# A helical minibinder against a putative 3-methyladenine DNA glycosylase

The covered surface of this glycosylase, from a Gammaproteobacteria bacterium, was a patch of largely hydrophobic strands bordered by loops and charged side chains. A 68-residue binder lay across it with its first and third helices.

Target: MKQRLNLTDCTDKILLRSFYSRPTLTVAKELIGCVLINATKELFLSGKIVEVEAYLGTDDPASHATQGRTPRTEHQWEEAGHLYVYLIYGMYHCVNIVTERKGLAGCVLLRALEPLSGMEKMRIRRNFPKTDIALCNGPGKLSQSLGISRDHNRMDVTRGPIYVIKPNISSDFQISTSGRIGLTIGEKLPYRYFIKDNPFVSCQKMVSK

Starting binder: NEESEQSKQLTEIFEAALKEAQKLLGVNDKKAIKKELKKFKKMSEEERRKAIGAATSIVVKLAEAARQ

Co-folded model of the target and the binder:
Amino acid sequence: MKQRLNLTDCTDKILLRSFYSRPTLTVAKELIGCVLINATKELFLSGKIVEVEAYLGTDDPASHATQGRTPRTEHQWEEAGHLYVYLIYGMYHCVNIVTERKGLAGCVLLRALEPLSGMEKMRIRRNFPKTDIALCNGPGKLSQSLGISRDHNRMDVTRGPIYVIKPNISSDFQISTSGRIGLTIGEKLPYRYFIKDNPFVSCQKMVSK
Amino acid sequence: NEESEQSKQLTEIFEAALKEAQKLLGVNDKKAIKKELKKFKKMSEEERRKAIGAATSIVVKLAEAARQ
Repeated sequence: MKQRLNLTDCTDKILLRSFYSRPTLTVAKELIGCVLINATKELFLSGKIVEVEAYLGTDDPASHATQGRTPRTEHQWEEAGHLYVYLIYGMYHCVNIVTERKGLAGCVLLRALEPLSGMEKMRIRRNFPKTDIALCNGPGKLSQSLGISRDHNRMDVTRGPIYVIKPNISSDFQISTSGRIGLTIGEKLPYRYFIKDNPFVSCQKMVSK
Repeated sequence: NEESEQSKQLTEIFEAALKEAQKLLGVNDKKAIKKELKKFKKMSEEERRKAIGAATSIVVKLAEAARQ
């Protein structure tokens, strides 16, 4: 039986600055199962976060922050809850959310979503993949599906139009941990989190923790 | 002016969530949306963010139900 609309029964709210201004590993784990939204006047796009990677500040050899403060990376030391979006190989946008209190660098890369709403637009942007699994099962894929690009770099996700909510009730799931994908250094650090046995995860290689 | 821009943006987000919820329910009730927007514009910023969270949560529940 479908649930009917009833605003008085819903108490969820947009995740605030205090959520993001915490240790990067804590934020990464707690983002799993949350919903990322891009809501504009004409489109409401959303997906459940099923896979992330944490990039710790200057002590993490895979983090962009280990190269010091540059125009590209400098906002990672700034206020948490802002997007850090960059283009890789001229092809793909990677979308990160800045973490940690001001003065400490850290971010969480969004690697995969389970698409929820706005899927027709996602299919158009992704040139009609054979299955909806392929809409958001990779960092470049999810950014293209949601229409997130370098134009959204430094955007404050506590204000929208891109924001995150934590549903009060969600599906039961287990979080699995592994090393990060596609790295040549720091690959063994257990900073990748994903929903165990979830088909929307970008990499099906599982390292149970 | 930033406050005015933020208020306009919150209204657009809330409207988008309501329209998506209606789409998932298979309804098109513009009067209901207009009524909710009128209430929303009278809310404090904290109340507006709460309303956006609630509307978003409903969209998520409906979207998950539609996939099953």

All structures and effects described here came from prediction, and binding was never measured. Each variant was compared with its parent, the best design up to that point.

## L to M at position 24, R to N at position 49

Binder L24 had no steady target contact, while R49 hydrogen-bonded to the backbone of target T158. The variant scored level with the parent, which was retained. M24 remained uninvolved and N49 packed against target I14, suggesting that the hydrogen bond was replaceable.

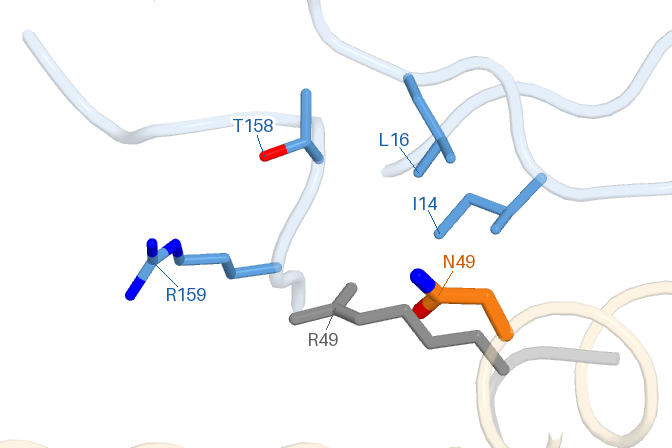
R to N at position 49 near target I14 and T158, with the old side chain gray, the new orange and target residues blue. Throughout, dashed lines are the polar contacts of just the one model drawn; some don't hold up in repeat predictions, and the text doesn't count them.

## A to H at position 17, L to W at position 24

Binder A17 rested against target F44; L24 lay outside the interface. This pair ranked far lower and was discarded. No reliable binding arrangement emerged. Histidine may have crowded a space suited to a methyl group, although the tryptophan could also have contributed.

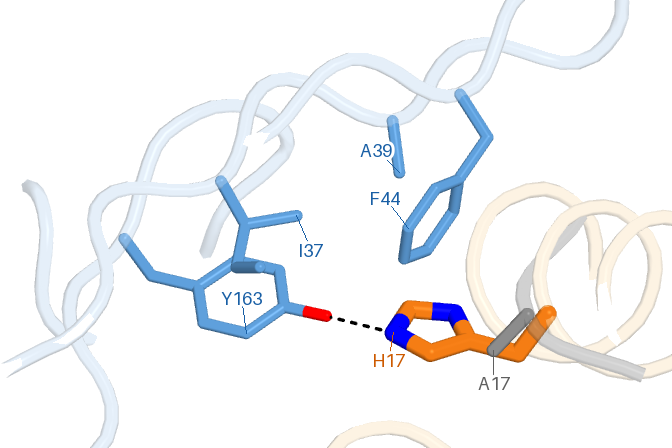
A to H at position 17, with target F44 and Y163.

## E to T at position 20, E to I at position 45

Binder E20 lay against target F44 and S117, whereas E45 made no lasting contact. The ranking was essentially unchanged, and the parent stayed. T20 still reached F44, so neither the charge nor the S117 contact appeared essential.

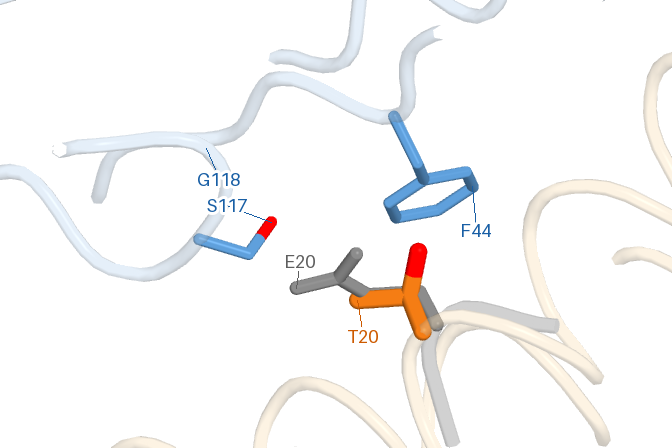
E to T at position 20, with target F44 and S117.

## A to M at position 17, K to N at position 61

Binder A17 met target F44, and K61 grazed target C10. These substitutions were predicted to destabilize the complex greatly and were dropped. The binder's placement became uncertain. Neither change was isolated, but this second enlargement of A17 again suggested little room beside F44.

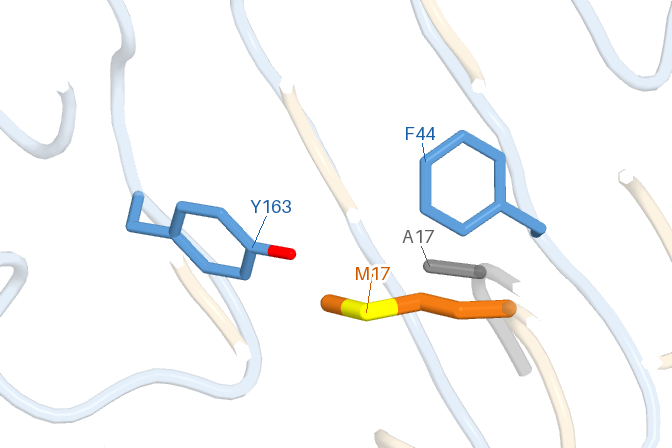
A to M at position 17, with target F44 and Y163.

## I to R at position 13, E to D at position 45

Binder I13 nestled among target A39, G160, P161 and Y163; E45 had no regular partner. Scoring far below the parent, the variant was set aside. No dependable complex was modelled, probably because a long, charged side chain fitted poorly in that nonpolar site.

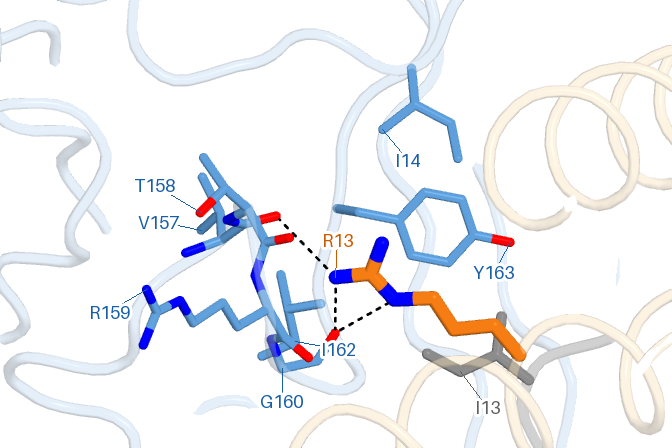
I to R at position 13, with target G160 and Y163.

## Q to D at position 9, A to S at position 54

Binder Q9 skimmed target residues 159 to 161, and A54 contacted target C10. The variant ranked lower and was not kept. S54 hydrogen-bonded to the backbone of target L7, D9 only brushed target P161, and binder Q6 lost its hydrogen bond to target R159. Which change mattered was unclear.

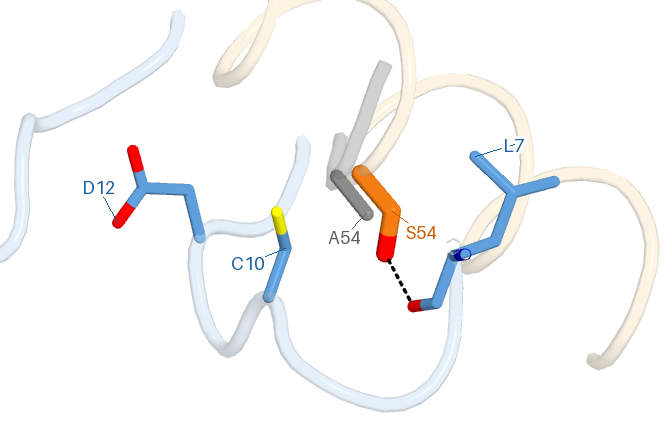
A to S at position 54, with target L7 and C10.

## K to R at position 19, S to L at position 57

Binder K19 had no steady contact, while S57 hydrogen-bonded to target D12. The variant scored above the parent and replaced it. R19 bonded to the backbone of target K41, L57 packed against target K13 and I165, and binder R49 switched to a salt bridge with target D12. Added burial and the new polar pairings may each have helped.

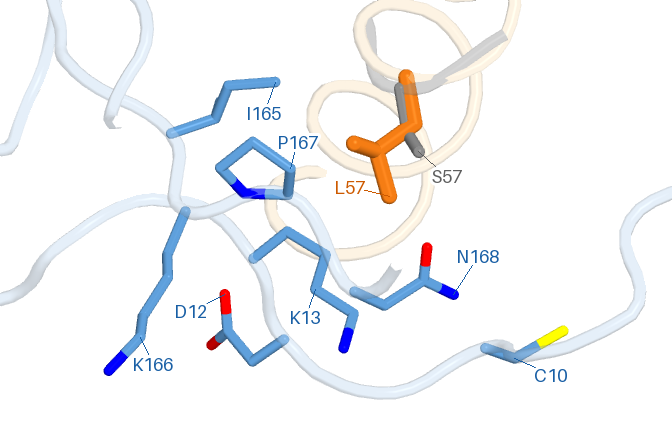
S to L at position 57, with target D12, K13 and I165.

## L to Q at position 25, L to F at position 57

In the new parent, binder L25 lacked a consistent partner and L57 covered target K13 and I165. The pair was predicted to destabilize the complex and was rejected. Q25 touched target Q3, F57 packed against target P167 instead, and the salt bridge from binder R49 disappeared. The rigid ring may have fitted less well, though Q25 could have shared responsibility.

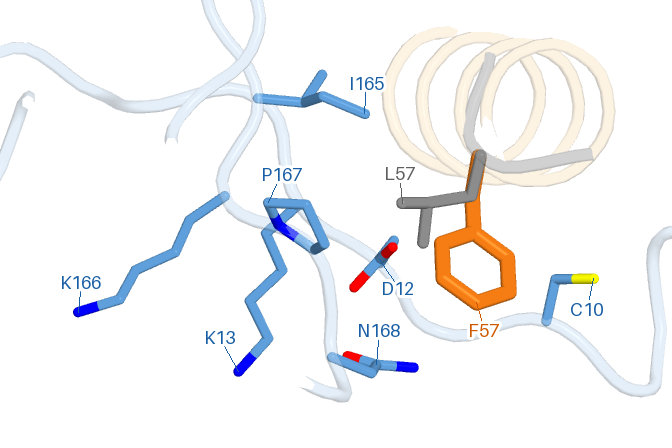
L to F at position 57, with target K13, I165 and P167.

## I to V at position 13, R to I at position 67

Binder I13 filled its nonpolar site, and R67 bonded to target E114 and the backbone of target P115. The result was a near tie, leaving the parent in place. V13 kept all its neighbours except target G160, while I67 packed against target L116 and M119. Hydrophobic contact perhaps offset the lost polar bonds.

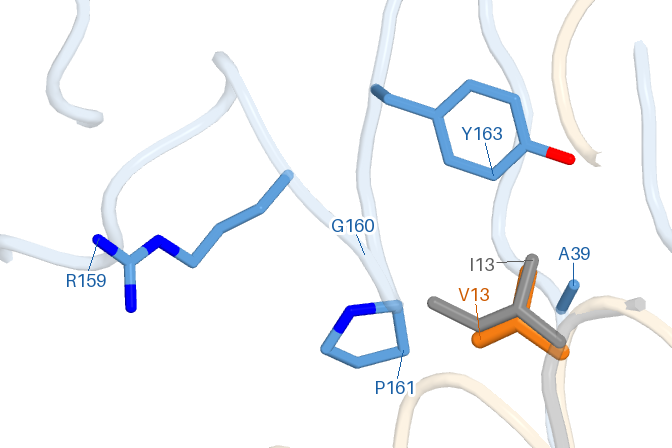
I to V at position 13, with target A39, P161 and Y163.

## T to S at position 56, R to K at position 67

Binder T56 contacted target I37, F44 and I165 and hydrogen-bonded to target Y163; R67 paired with target E114. This variant ranked higher and became the parent. S56 lost I37 but kept the hydrogen bond, and K67 preserved the salt bridge. Binder E12 and A16 gained contacts with target K41 and F44, respectively. Removing a methyl group may have let the helices settle, but the substitutions were not tested separately.

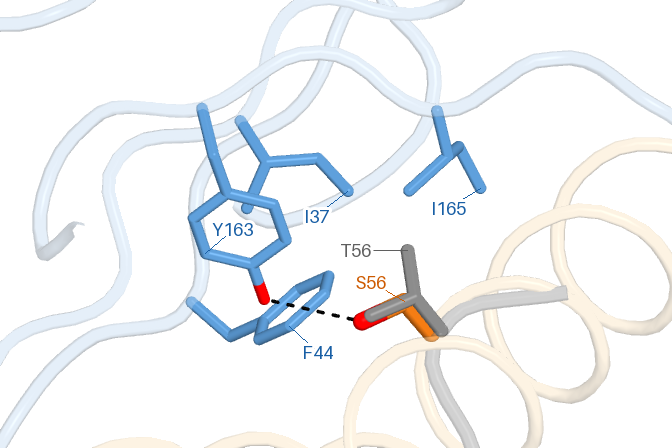
T to S at position 56, with target I37, F44 and Y163.

## E to P at position 5, K to Q at position 61

Neither binder E5 nor K61 steadily touched the target. The variant scored on a par with the parent and was not adopted. P5 made no contact and Q61 just reached target I169. Proline was probably tolerated because it lay near the helix's beginning.

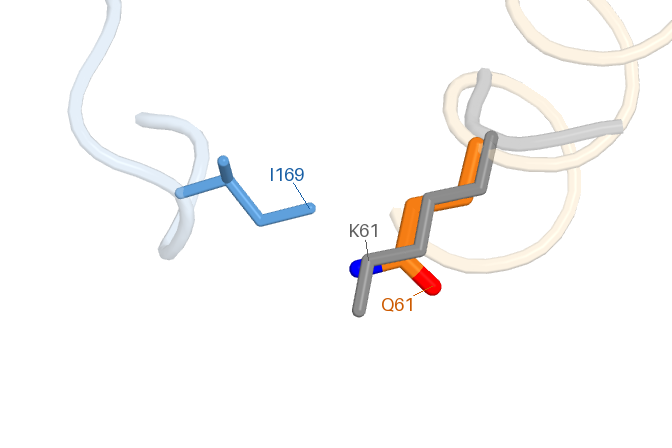
K to Q at position 61, with target I169.

## L to E at position 10, V to I at position 59

Binder L10 brushed target R159, and V59 leaned on target F44. No appreciable change in stability was predicted, so the parent remained. E10 formed no lasting contact, while I59 maintained the packing, as expected of a similar branched side chain.

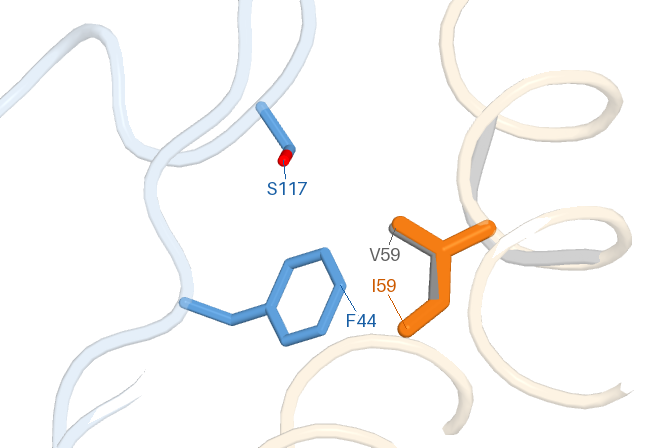
V to I at position 59, with target F44 and S117.

## L to I at position 10, E to Q at position 20

Binder L10 lay at the margin near target R159; E20 contacted target F44 and S117. The variant ranked alongside the parent without displacing it. I10 had no steady partner and Q20 retained both contacts, again suggesting that the charge was dispensable.

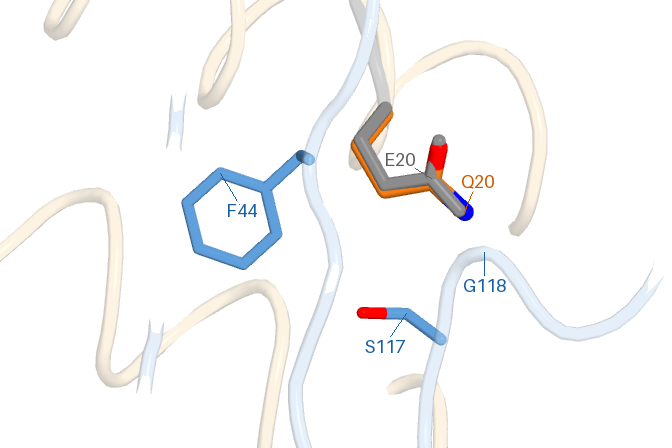
E to Q at position 20, with target F44 and S117.

## E to A at position 12, L to E at position 57

Binder E12 touched target K41, and L57 contacted target K13, I165 and P167. Parent and variant scored about equally, and the parent was kept. A12 made only faint contact. E57 formed a salt bridge with target K13 and a backbone hydrogen bond with target N168, perhaps balancing the loss of I165 and repulsion from target D9.

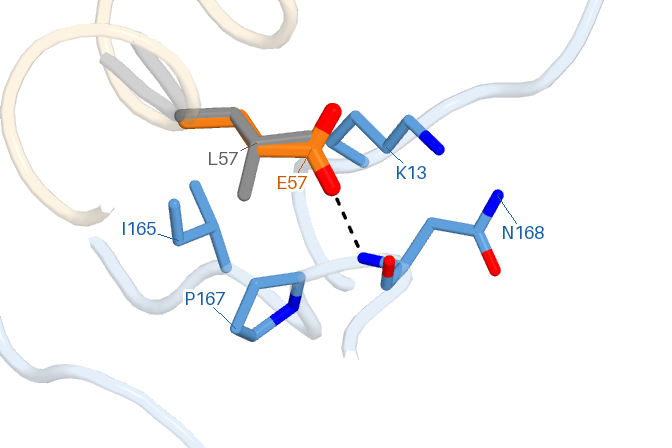
L to E at position 57, with target K13, I165 and N168.

## I to D at position 13, E to S at position 20

Binder I13 sat against target P161 and Y163, and E20 against target F44 and S117. The variant ranked far lower and was abandoned. Its position on the target was unresolved. Since position 20 had tolerated threonine, burying aspartate's charge was the likelier cause.

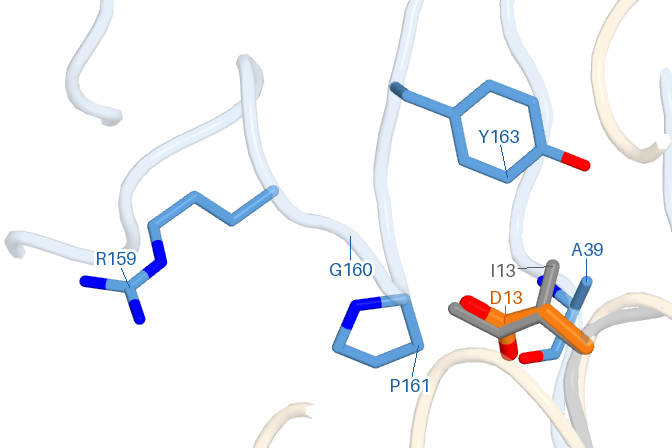
I to D at position 13, laid onto the parent's pose, with target P161 and Y163.

## Q to L at position 9, E to W at position 20

Binder Q9 now rested on target P161, while E20 adjoined target F44 and S117. The pair scored far below the parent and was not carried forward. The binder docked differently, with L9 against target L116 and P167, and W20 against target A39. The bulky indole may have disrupted the original fit, although leucine's role was unresolved.

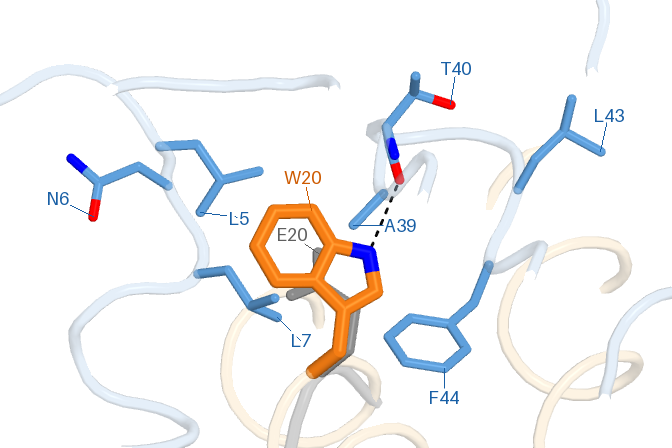
E to W at position 20, with the parent laid onto the new pose, near target A39 and F44.

## The final design and the target's preferences

The best design combined K to R at position 19, T to S at position 56, S to L at position 57 and R to K at position 67. It ranked far higher than the starting binder, with a confidently predicted interface.

Final binder: NEESEQSKQLTEIFEAALREAQKLLGVNDKKAIKKELKKFKKMSEEERRKAIGAASLIVVKLAEAAKQ

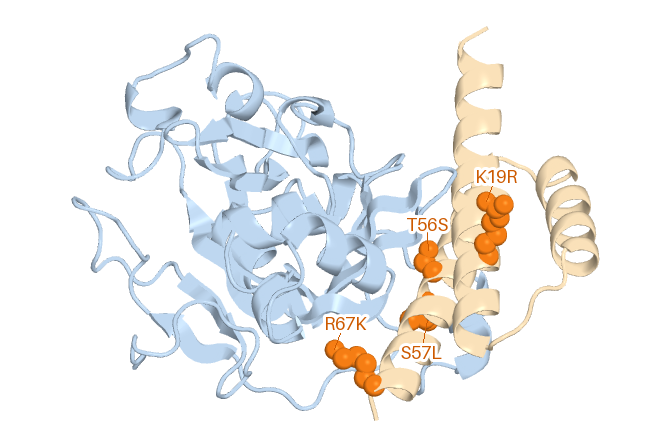
The final complex, with the target pale blue, the binder pale orange and substituted side chains as orange spheres.

The predictions favored a compact, largely nonpolar centre: isoleucine or valine at binder position 13 against target P161 and Y163, and alanine at 17 and valine or isoleucine at 59 against target F44. A small hydroxyl side chain at 56 suited target Y163. Binder I52, V60 and A63 completed the packing but were never varied.

The rim was more permissive. Leucine and glutamate both served at binder position 57, as did glutamate, glutamine and threonine at 20. Binder K23, R49, E64 and K67 paired with target E120, D12, K48 and E114, respectively, although positions 49 and 67 also tolerated uncharged residues.

With the caution that substitutions always came in pairs, the predictions argued against charge at binder position 13, larger side chains at 17 and, more tentatively, aromatic rings at 20 or 57.